Binder mutants against ADP-ribosylation factor 6a, one question at a time

The target is ADP-ribosylation factor 6a, with the sequence: MCQDKIRPLWRHYYTGTQGLIFVVDCADRDRIDEARQELHRIINDREMRDAIILIFANKQDLPDAMKPHEIQEKLGLTRIRDRNWYVQPSCATTGDGLYEGLTWLTSNYKS
The binder is a small protein of 65 residues, and its starting sequence is: MKYKLKIFEEDGKPYIAIFDENGEKPKIPVMFADVLSKGRDYEEYSEEEKERVERFAELIAELLQ

Here is the predicted structure of the unmutated complex.
């Protein structure tokens, strides 16, 4: 018995994504410009135009880690005024900060 | 009323979709990415990366309870 492919039904209700979770390694200063380029490529996609932007600034427990304000500047977020973004310090291996960041996401998305 | 949560792939990218209890209309489609995504499809993610996406999905479901 053959069955046609079924398209995801959620595409019938809206044309985009409501949130982005973007994780950055705050101890890796050599890759932060690459992270900036990837972030901006994603958020400028038409699928993402309505998405709120949650940045996990991960590995904050390390001594060389870039602090949240430095991450904001190096990612070019301080120049974004028409999007809702948030930088949450985190340590993904311990779970520190994850609950707080995801609370922001679930409290702030547009339904 | 509880939310339902599904992880799915669309155009190669992982999404976390949150539905109301009756499940027919997604409430929050959320894309996951990190610095290592670089346009890779979700099926190319390592098992560690996939576990991270699943961990986020579980926490979101917990927060919405």
């Amino acid at each position: 018995m053959c069955q046609d492919k079924i398209r995801p039904l959620w595409r019938h209700y809206y044309t985009g994504t409501q949130g982005l979770i973007f994780v950055v390694d705050c101890a890796d200063r050599d890759r932060i410009d690459e992270a900036r380029q990837e972030l901006h490529r994603i958020i400028n996609d038409r699928e993402m135009r309505d998405a709120i932007i949650l940045i996990f600034a991960n590995k904050q427990d390390l001594p060389d880690a870039m602090k949240p304000h430095e991450i904001q500047e190096k990612l070019g977020l301080t120049r974004i005024r028409d999007r809702n973004w948030y930088v949450q310090p985190s340590c993904a291996t311990t779970g520190d900060g994850l609950y707080e960041g995801l609370t922001w996401l679930t409290s702030n998305y547009k339904s | 009323m509880k939310y339902k949560l599904k992880i799915f792939e669309e155009d190669g990218k992982p999404y976390i979709a949150i539905f109301d209890e009756n499940g027919e209309k997604p409430k929050i489609p959320v894309m996951f990415a990190d610095v290592l995504s670089k346009g890779r499809d979700y099926e190319e993610y390592s098992e560690e990366e996939k576990e991270r996406v699943e961990r986020f999905a579980e926490l979101i479901a917990e927060l919405l309870q």
All structures and binding outcomes here are computed, the outcomes from a model's own score for the interface; nothing was measured.

Q: The starting design is the first running best. If E24Y + K38R + R55L were the only differences from it, would predicted binding remain the same?
A: Yes, it is predicted to remain about the same, so the running best stays. Helix residue Arg55 hydrogen-bonds to the backbone of the target's Ala92, and Leu55 loses that. In the loops, Tyr24 finds no steady contact, and Arg38 stays near the target's Arg31, a like charge, as Lys38 did. The pose shifts: the binder's Tyr3 and Leu5 gain contacts with the target's Tyr99, while Phe8 leaves Trp10. These gains and losses may cancel.

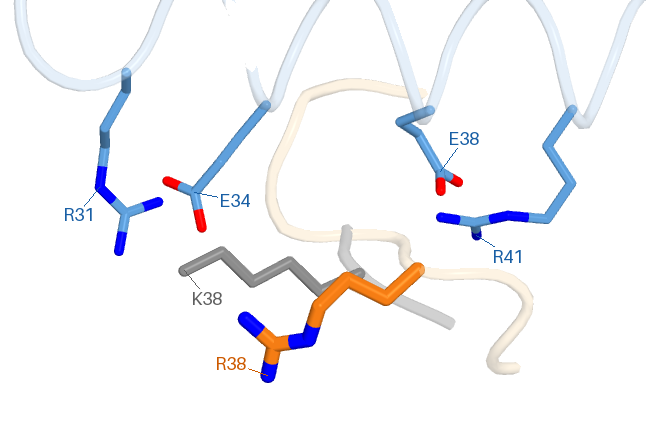
K38R, with the old side chain in gray, the new one in orange and the target's Arg31, Glu34, Glu38 and Arg41 in blue. Each close-up shows one of several predicted models, with close polar atoms joined by dashes; only those that persist from model to model count as bonds in the text.

Q: Does E10R + L36M + R55H weaken the predicted interaction between the binder and the target?
A: No, the modelled interaction is essentially unaffected, and the running best stays. On the first strand, Glu10 packs against the target's Trp10 and forms a salt bridge with Arg11; Arg10 forms one with Glu47 instead. This edge of the target offers both charges, which may be why the swap is tolerated. His55 loses the hydrogen bond to Ala92, and Met36, in a loop, makes no steady contact.

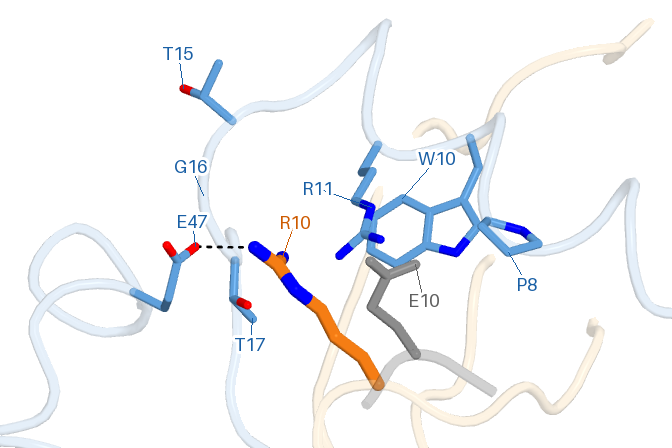
E10R near the target's Trp10, Arg11 and Glu47.

Q: Which direction does the predicted affinity for the target move with E10F + D11G + Y15P?
A: Nowhere; it is expected to stay put, and the running best is kept. Phe10 gives up the salt bridge but packs on the target's Trp10 and Tyr13, a plausible aromatic match. On the second strand, Tyr15 packs on Trp10 and Thr17, and Pro15 loses both. Position 11, in a loop, touches nothing steadily before or after.

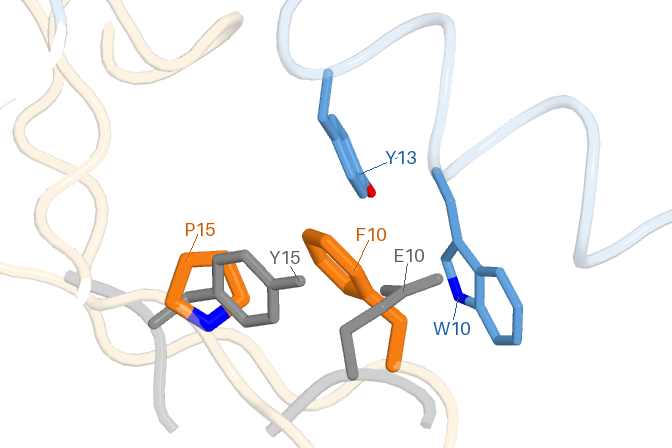
E10F and Y15P beside the target's Trp10 and Tyr13.

Q: If E10D + I28P + A33E were the only differences from the running best, would predicted binding remain the same?
A: No, it is predicted to decrease, and the mutant is dropped. The model finds no clear placement for it, so only the old contacts can be read. On the third strand, Ile28 packs on the target's Tyr109, while Ala33 packs on Phe22 and pairs backbone to backbone with Ile21 and Val23. Proline offers less nonpolar bulk than isoleucine, which may hurt at 28, but the three mutations are not separated.

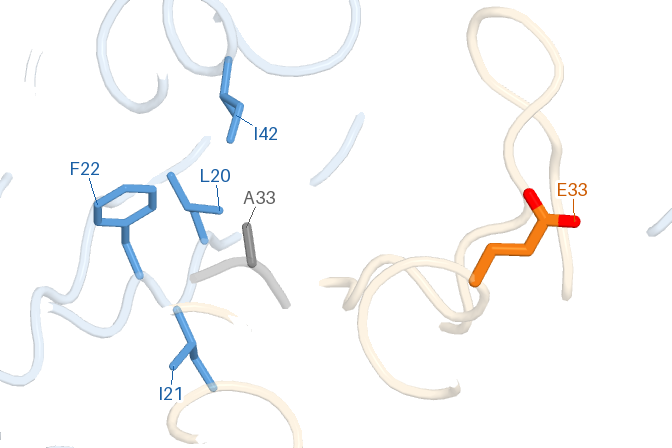
A33E, placed on the running best's pose, near the target's Leu20, Ile21, Phe22 and Ile42.

Q: Does V30A + F32R + L36Y weaken the predicted interaction between the binder and the target?
A: Yes, the model expects a weaker interaction, and the running best stays. Val30 and Phe32 sit on the third strand, where Val30 packs on the target's Gly19, Ile21 and Leu105, and Phe32 on Ile21 and Val23. The mutant again has no reliable pose. F32R would set a charge against nonpolar side chains, a likely but unproven cause.

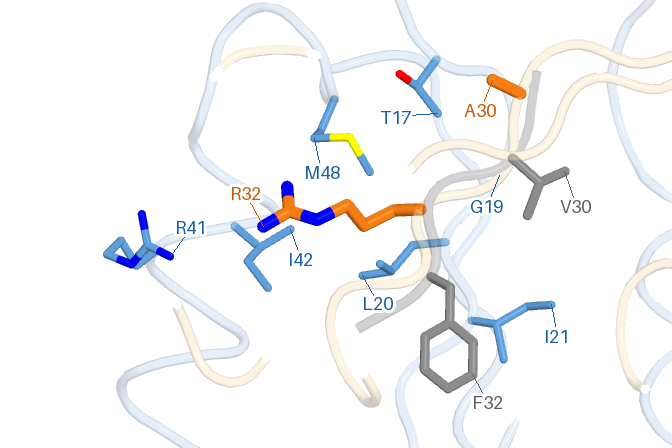
V30A and F32R, placed on the running best's pose, near the target's Gly19, Ile21 and Met48.

Q: Which direction does the predicted affinity for the target move with P29Q + A33E + K38E?
A: Nowhere; it is predicted to stay level, so nothing is carried forward. Pro29 packs on the target's Trp10, Tyr14 and Gln18. Gln29 keeps Tyr14 and adds hydrogen bonds to Thr17 and to the backbone of Tyr13. Glu33 still packs on Phe22 but lies close to Glu38, a like charge, and Glu38 of the binder has no steady contact. The strand's backbone pairing shifts but survives, which may keep the balance.

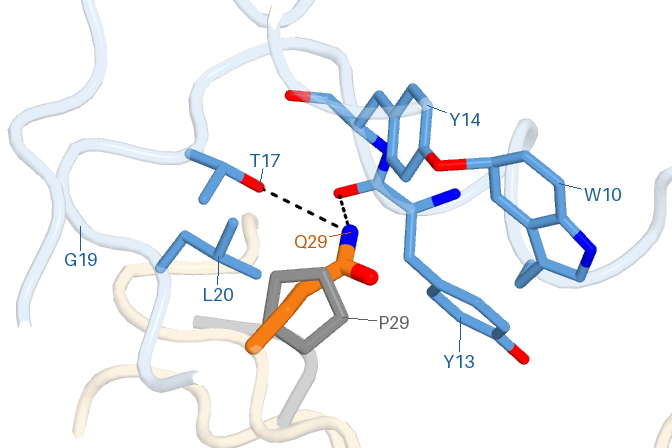
P29Q near the target's Trp10, Tyr13, Tyr14 and Thr17.

Q: If K27Y + F32Y + S37H were the only differences from the running best, would predicted binding remain the same?
A: Yes, it is expected to remain about the same, and the running best stands. At the start of the third strand, Tyr27 only brushes the target's Tyr14 and Tyr109, just as Lys27 did. Tyr32 keeps Phe32's packing on Val23 but not on Ile21. Position 37, in a loop, makes no steady contact either way. Tyrosine probably suits position 32 because it keeps an aromatic ring there.

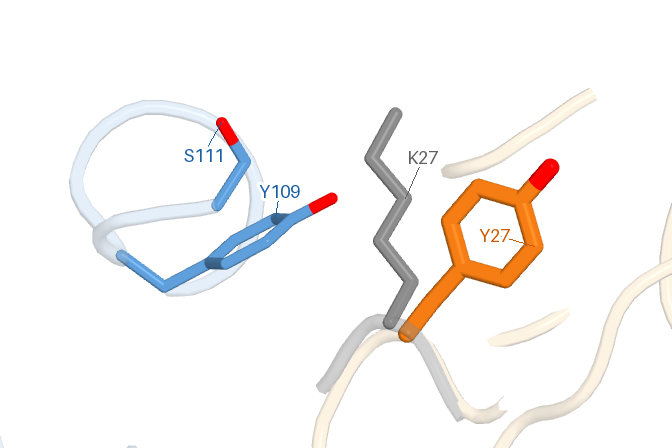
K27Y near the target's Tyr109 and Ser111.

Q: Does P29V + V30T + F32I weaken the predicted interaction between the binder and the target?
A: No, the predicted interaction is essentially unaffected, and the running best is unchanged. Val29 packs on the target's Thr17 rather than on Trp10, Tyr14 and Gln18. Thr30 keeps Ile21 but loses Gly19 and Leu105, and Ile32 keeps Val23 but loses Ile21. With the pose shifted, Lys27 gains backbone pairing with Gln18 and Gly19, which may offset the lost packing.

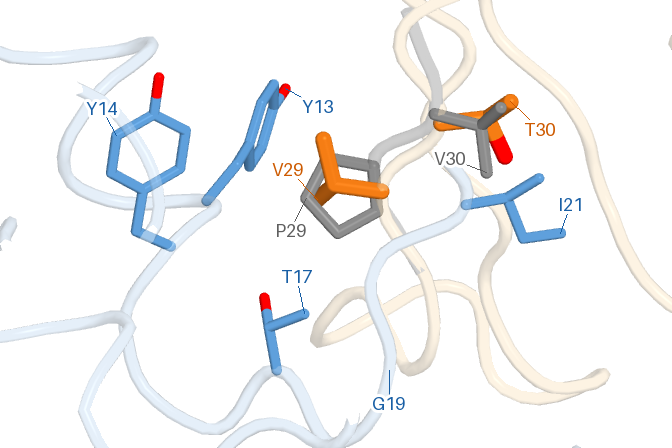
P29V and V30T near the target's Tyr14, Thr17, Gly19 and Ile21.

Q: Which direction does the predicted affinity for the target move with D34E + G39A + I60T?
A: Downward, according to the model, so the mutant is set aside. It has no dependable pose. Before the change, Asp34 packs on the target's Val23, Gly39 touches nothing steadily, and Ile60, on the helix, packs on Leu102. Threonine is smaller and more polar than isoleucine, so I60T is a reasonable suspect, though not an isolated one.

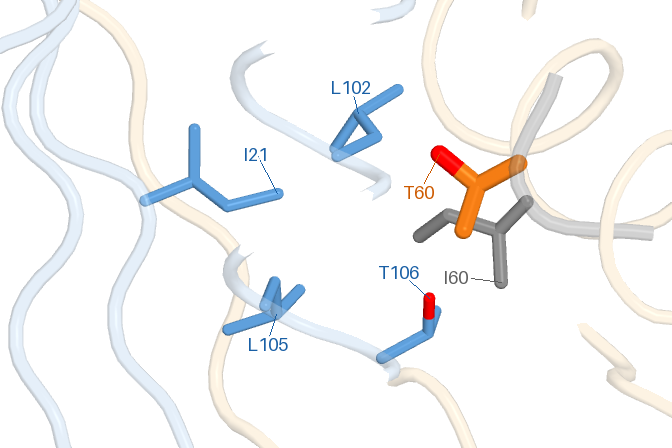
I60T, placed on the running best's pose, near the target's Leu102, Leu105 and Thr106.

Q: If E10H + E24K + A33V were the only differences from the running best, would predicted binding remain the same?
A: Yes, it is predicted to remain about the same, and the running best stays. His10 gives up the salt bridge with the target's Arg11 and packs on Tyr14. Lys24 has no steady contact. Val33 keeps Ala33's backbone pairing and its packing on Phe22, and adds Ile42. A slightly larger nonpolar side chain seems to fit there, though without a visible benefit.

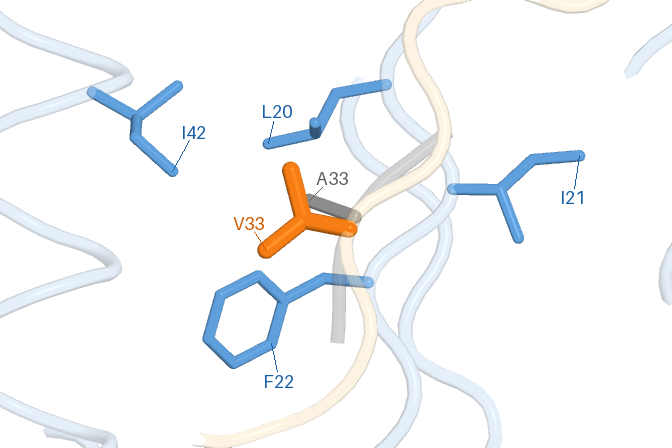
A33V near the target's Leu20, Ile21, Phe22 and Ile42.

Q: Does P26I + L59I + L63M weaken the predicted interaction between the binder and the target?
A: No, the computed interaction is essentially unaffected, and nothing is carried forward. In the loop before the third strand, Pro26 packs on the target's Trp10, Tyr13 and Tyr14; Ile26 packs on Tyr109. On the helix, Ile59 trades Leu98 and Leu102 for Ala92, and Met63 trades Tyr99 and Leu102 for Leu98. All three new side chains are nonpolar, which may be why the shifted pose is tolerated.

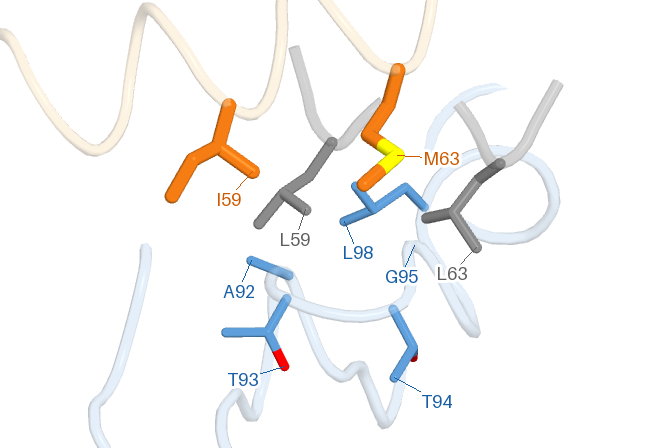
L59I and L63M near the target's Ala92, Gly95 and Leu98.

Q: Which direction does the predicted affinity for the target move with F8L + V35A + F56V?
A: Upward, by the model's estimate, and this mutant becomes the running best. Leu8 packs on the target's Trp10 as Phe8 did. Ala35, in the loop after the third strand, keeps its backbone pairing with Val23 and its packing on Ala35, and adds Phe22 and Val24. On the helix, Phe56 touches Ile21, Val23, Phe56 and Leu98, while Val56 packs only on Leu102. The contacts don't show which mutation matters.

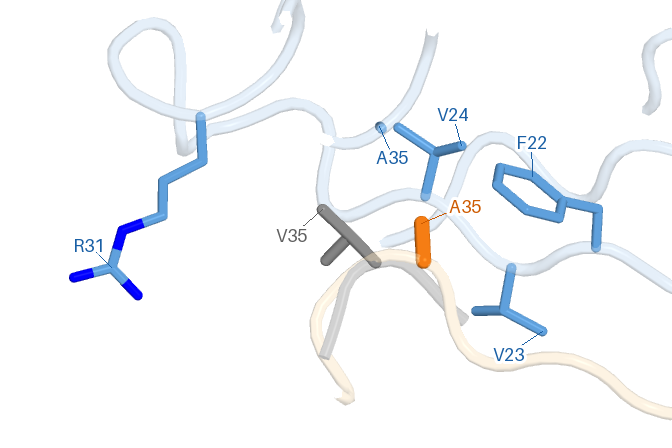
V35A near the target's Phe22, Val23, Val24 and Ala35.

Q: If L8P + K27Y + L36I were the only differences from the new running best, would predicted binding remain the same?
A: No, it is predicted to decrease, so the running best holds. The model gives no trustworthy pose. Leu8 had packed on the target's Trp10, Leu36 on Arg31, and Lys27's backbone had hydrogen-bonded to Tyr14. K27Y was tolerated earlier, in a different background and company, so the other two may matter more, but the contacts cannot settle it.

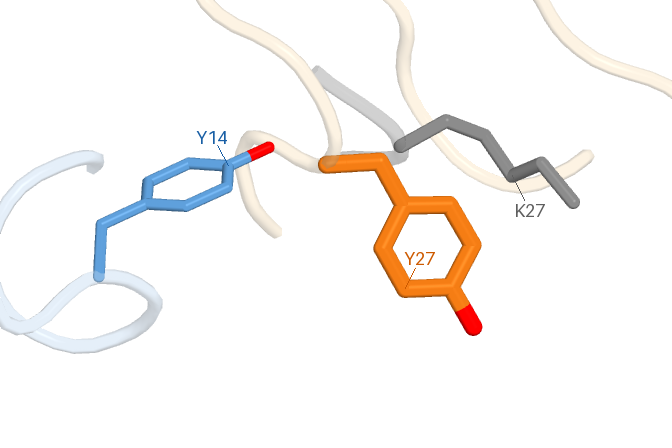
K27Y, placed on the running best's pose, near the target's Tyr14.

Q: Does P29Q + M31Q + A35V weaken the predicted interaction between the binder and the target?
A: No, the predicted interaction tightens, by a large margin, and this mutant becomes the running best. Gln29 hydrogen-bonds to the target's Thr17, and its backbone pairs with Gln18 and Gly19. Gln31 keeps Met31's backbone pairing and its packing on Leu20, but drops Ile42 and Met48. Val35 still packs on Phe22 and pairs with Val23. Polar glutamine may suit Thr17, yet the earlier P29Q mutant made that bond without gaining, so it cannot be the whole story.

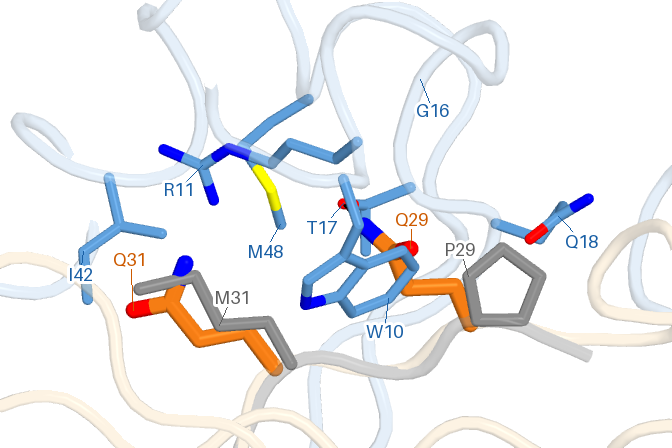
P29Q and M31Q near the target's Trp10, Thr17, Gln18, Ile42 and Met48.

Q: Which direction does the predicted affinity for the target move with L8F + I18V + V53I?
A: Upward again, as modelled, and this mutant is the new running best. The contacts hardly explain it. Phe8 loses Leu8's steady packing on the target's Trp10, while positions 18, on the second strand, and 53, on the helix, touch nothing steadily before or after. The one gain is elsewhere: the binder's Lys38 now packs on Glu38, its opposite in charge.

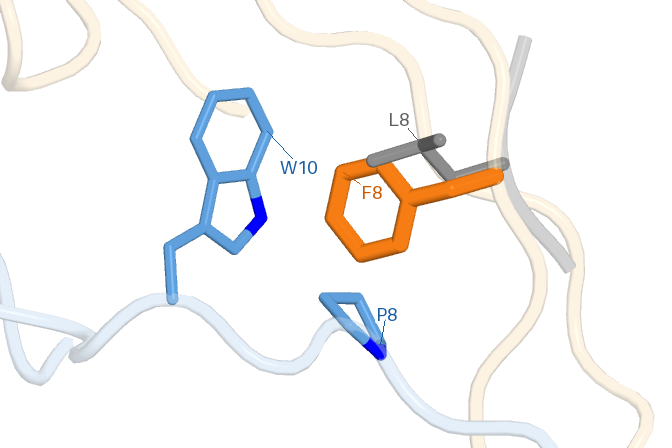
L8F near the target's Pro8 and Trp10.

Q: If I28A + R52F + R55Y were the only differences from the running best, would predicted binding remain the same?
A: No, it is predicted to decrease greatly, and the running best stays. The edited positions look sound: Ala28 still packs on the target's Tyr109, Tyr55 still packs on Leu98, and Phe52 gains Ala92 and Leu98. The losses are nearby, where Val35 gives up Phe22 and its pairing with Val23, and Leu59 gives up Leu98. The added aromatic bulk on the helix may crowd these neighbors.

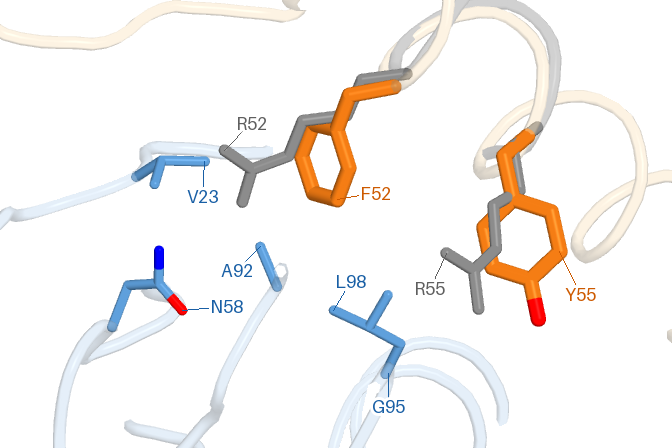
R52F and R55Y near the target's Val23, Asn58, Ala92 and Leu98.

Q: Does K13S + R55F + L64Q weaken the predicted interaction between the binder and the target?
A: Yes, the model expects it to weaken greatly, so the mutant is discarded. No pose can be relied on. Lys13, on the second strand, had sat near the target's Arg41, a like charge, so losing it is not an obvious harm. On the helix, Arg55 had packed on Leu98, and Leu64 on Thr106 and Tyr109. L64Q replaces a nonpolar side chain with a polar one, a possible cause.

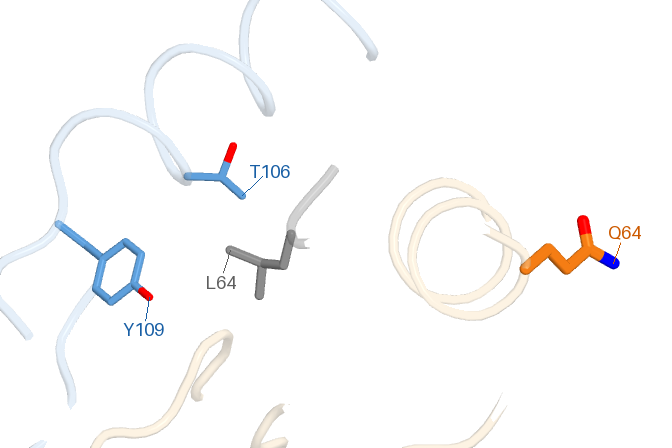
L64Q, placed on the running best's pose, near the target's Thr106 and Tyr109.

Q: Which direction does the predicted affinity for the target move with Q29S + A33I + L63W?
A: Downward, and by a large predicted step, so the running best is kept. With no clear pose, only the old contacts are known: Gln29 bonded to the target's Thr17, Ala33 packed on Phe22, and Leu63 packed on Tyr99, Leu102 and Thr106. Tryptophan is much bulkier than leucine and may not fit at 63, but the smaller Ser29 or larger Ile33 could equally be at fault.

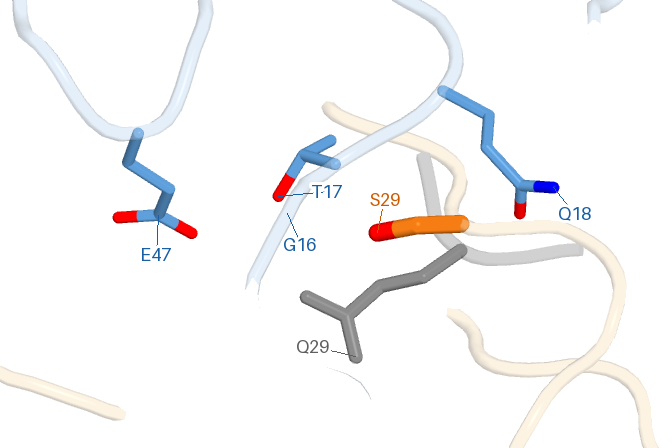
Q29S, placed on the running best's pose, near the target's Thr17, Gln18 and Glu47.

The overall best is therefore the L8F + I18V + V53I mutant, predicted to bind far better than the starting design. It differs from the start by I18V + P29Q + M31Q + V53I + F56V, and its sequence is: MKYKLKIFEEDGKPYIAVFDENGEKPKIQVQFADVLSKGRDYEEYSEEEKERIERVAELIAELLQ

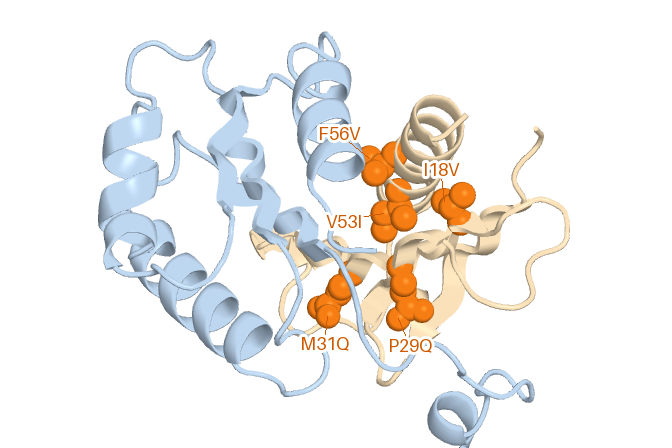
The whole final complex, with the target in pale blue, the binder in pale orange and the side chains that differ from the start as orange spheres.

What does this target want from a binder? The predictions favor a strand, binder residues 29 to 35, that pairs backbone to backbone with the target's Gln18 to Val23. Position 30 carries valine and position 32 an aromatic or other nonpolar side chain; arginine at 32 appears only in a weaker mutant. Position 33 holds alanine in the best design and tolerates valine, while glutamate gives mixed results. Glutamine at 29 and 31 came with the largest gain, but never separately from A35V. Isoleucine at 28, against Tyr109, is worth keeping, since both mutants that replace it fare worse.

The second half is a nonpolar helix face, with Val56, Leu59, Ile60, Leu63 and Leu64 lying against the target's Leu98, Tyr99, Leu102, Thr106 and Tyr109. Modest nonpolar swaps at 59 and 63 are tolerated together; polar replacements at 60 and 64, and tryptophan at 63, occur only in weaker mutants. Around the rim, a lysine at 38 can meet the target's Glu34 and Glu38, and position 10 accepts several kinds of side chain. Because mutations always came in threes, each of these lessons is a lead to test singly, not a settled rule.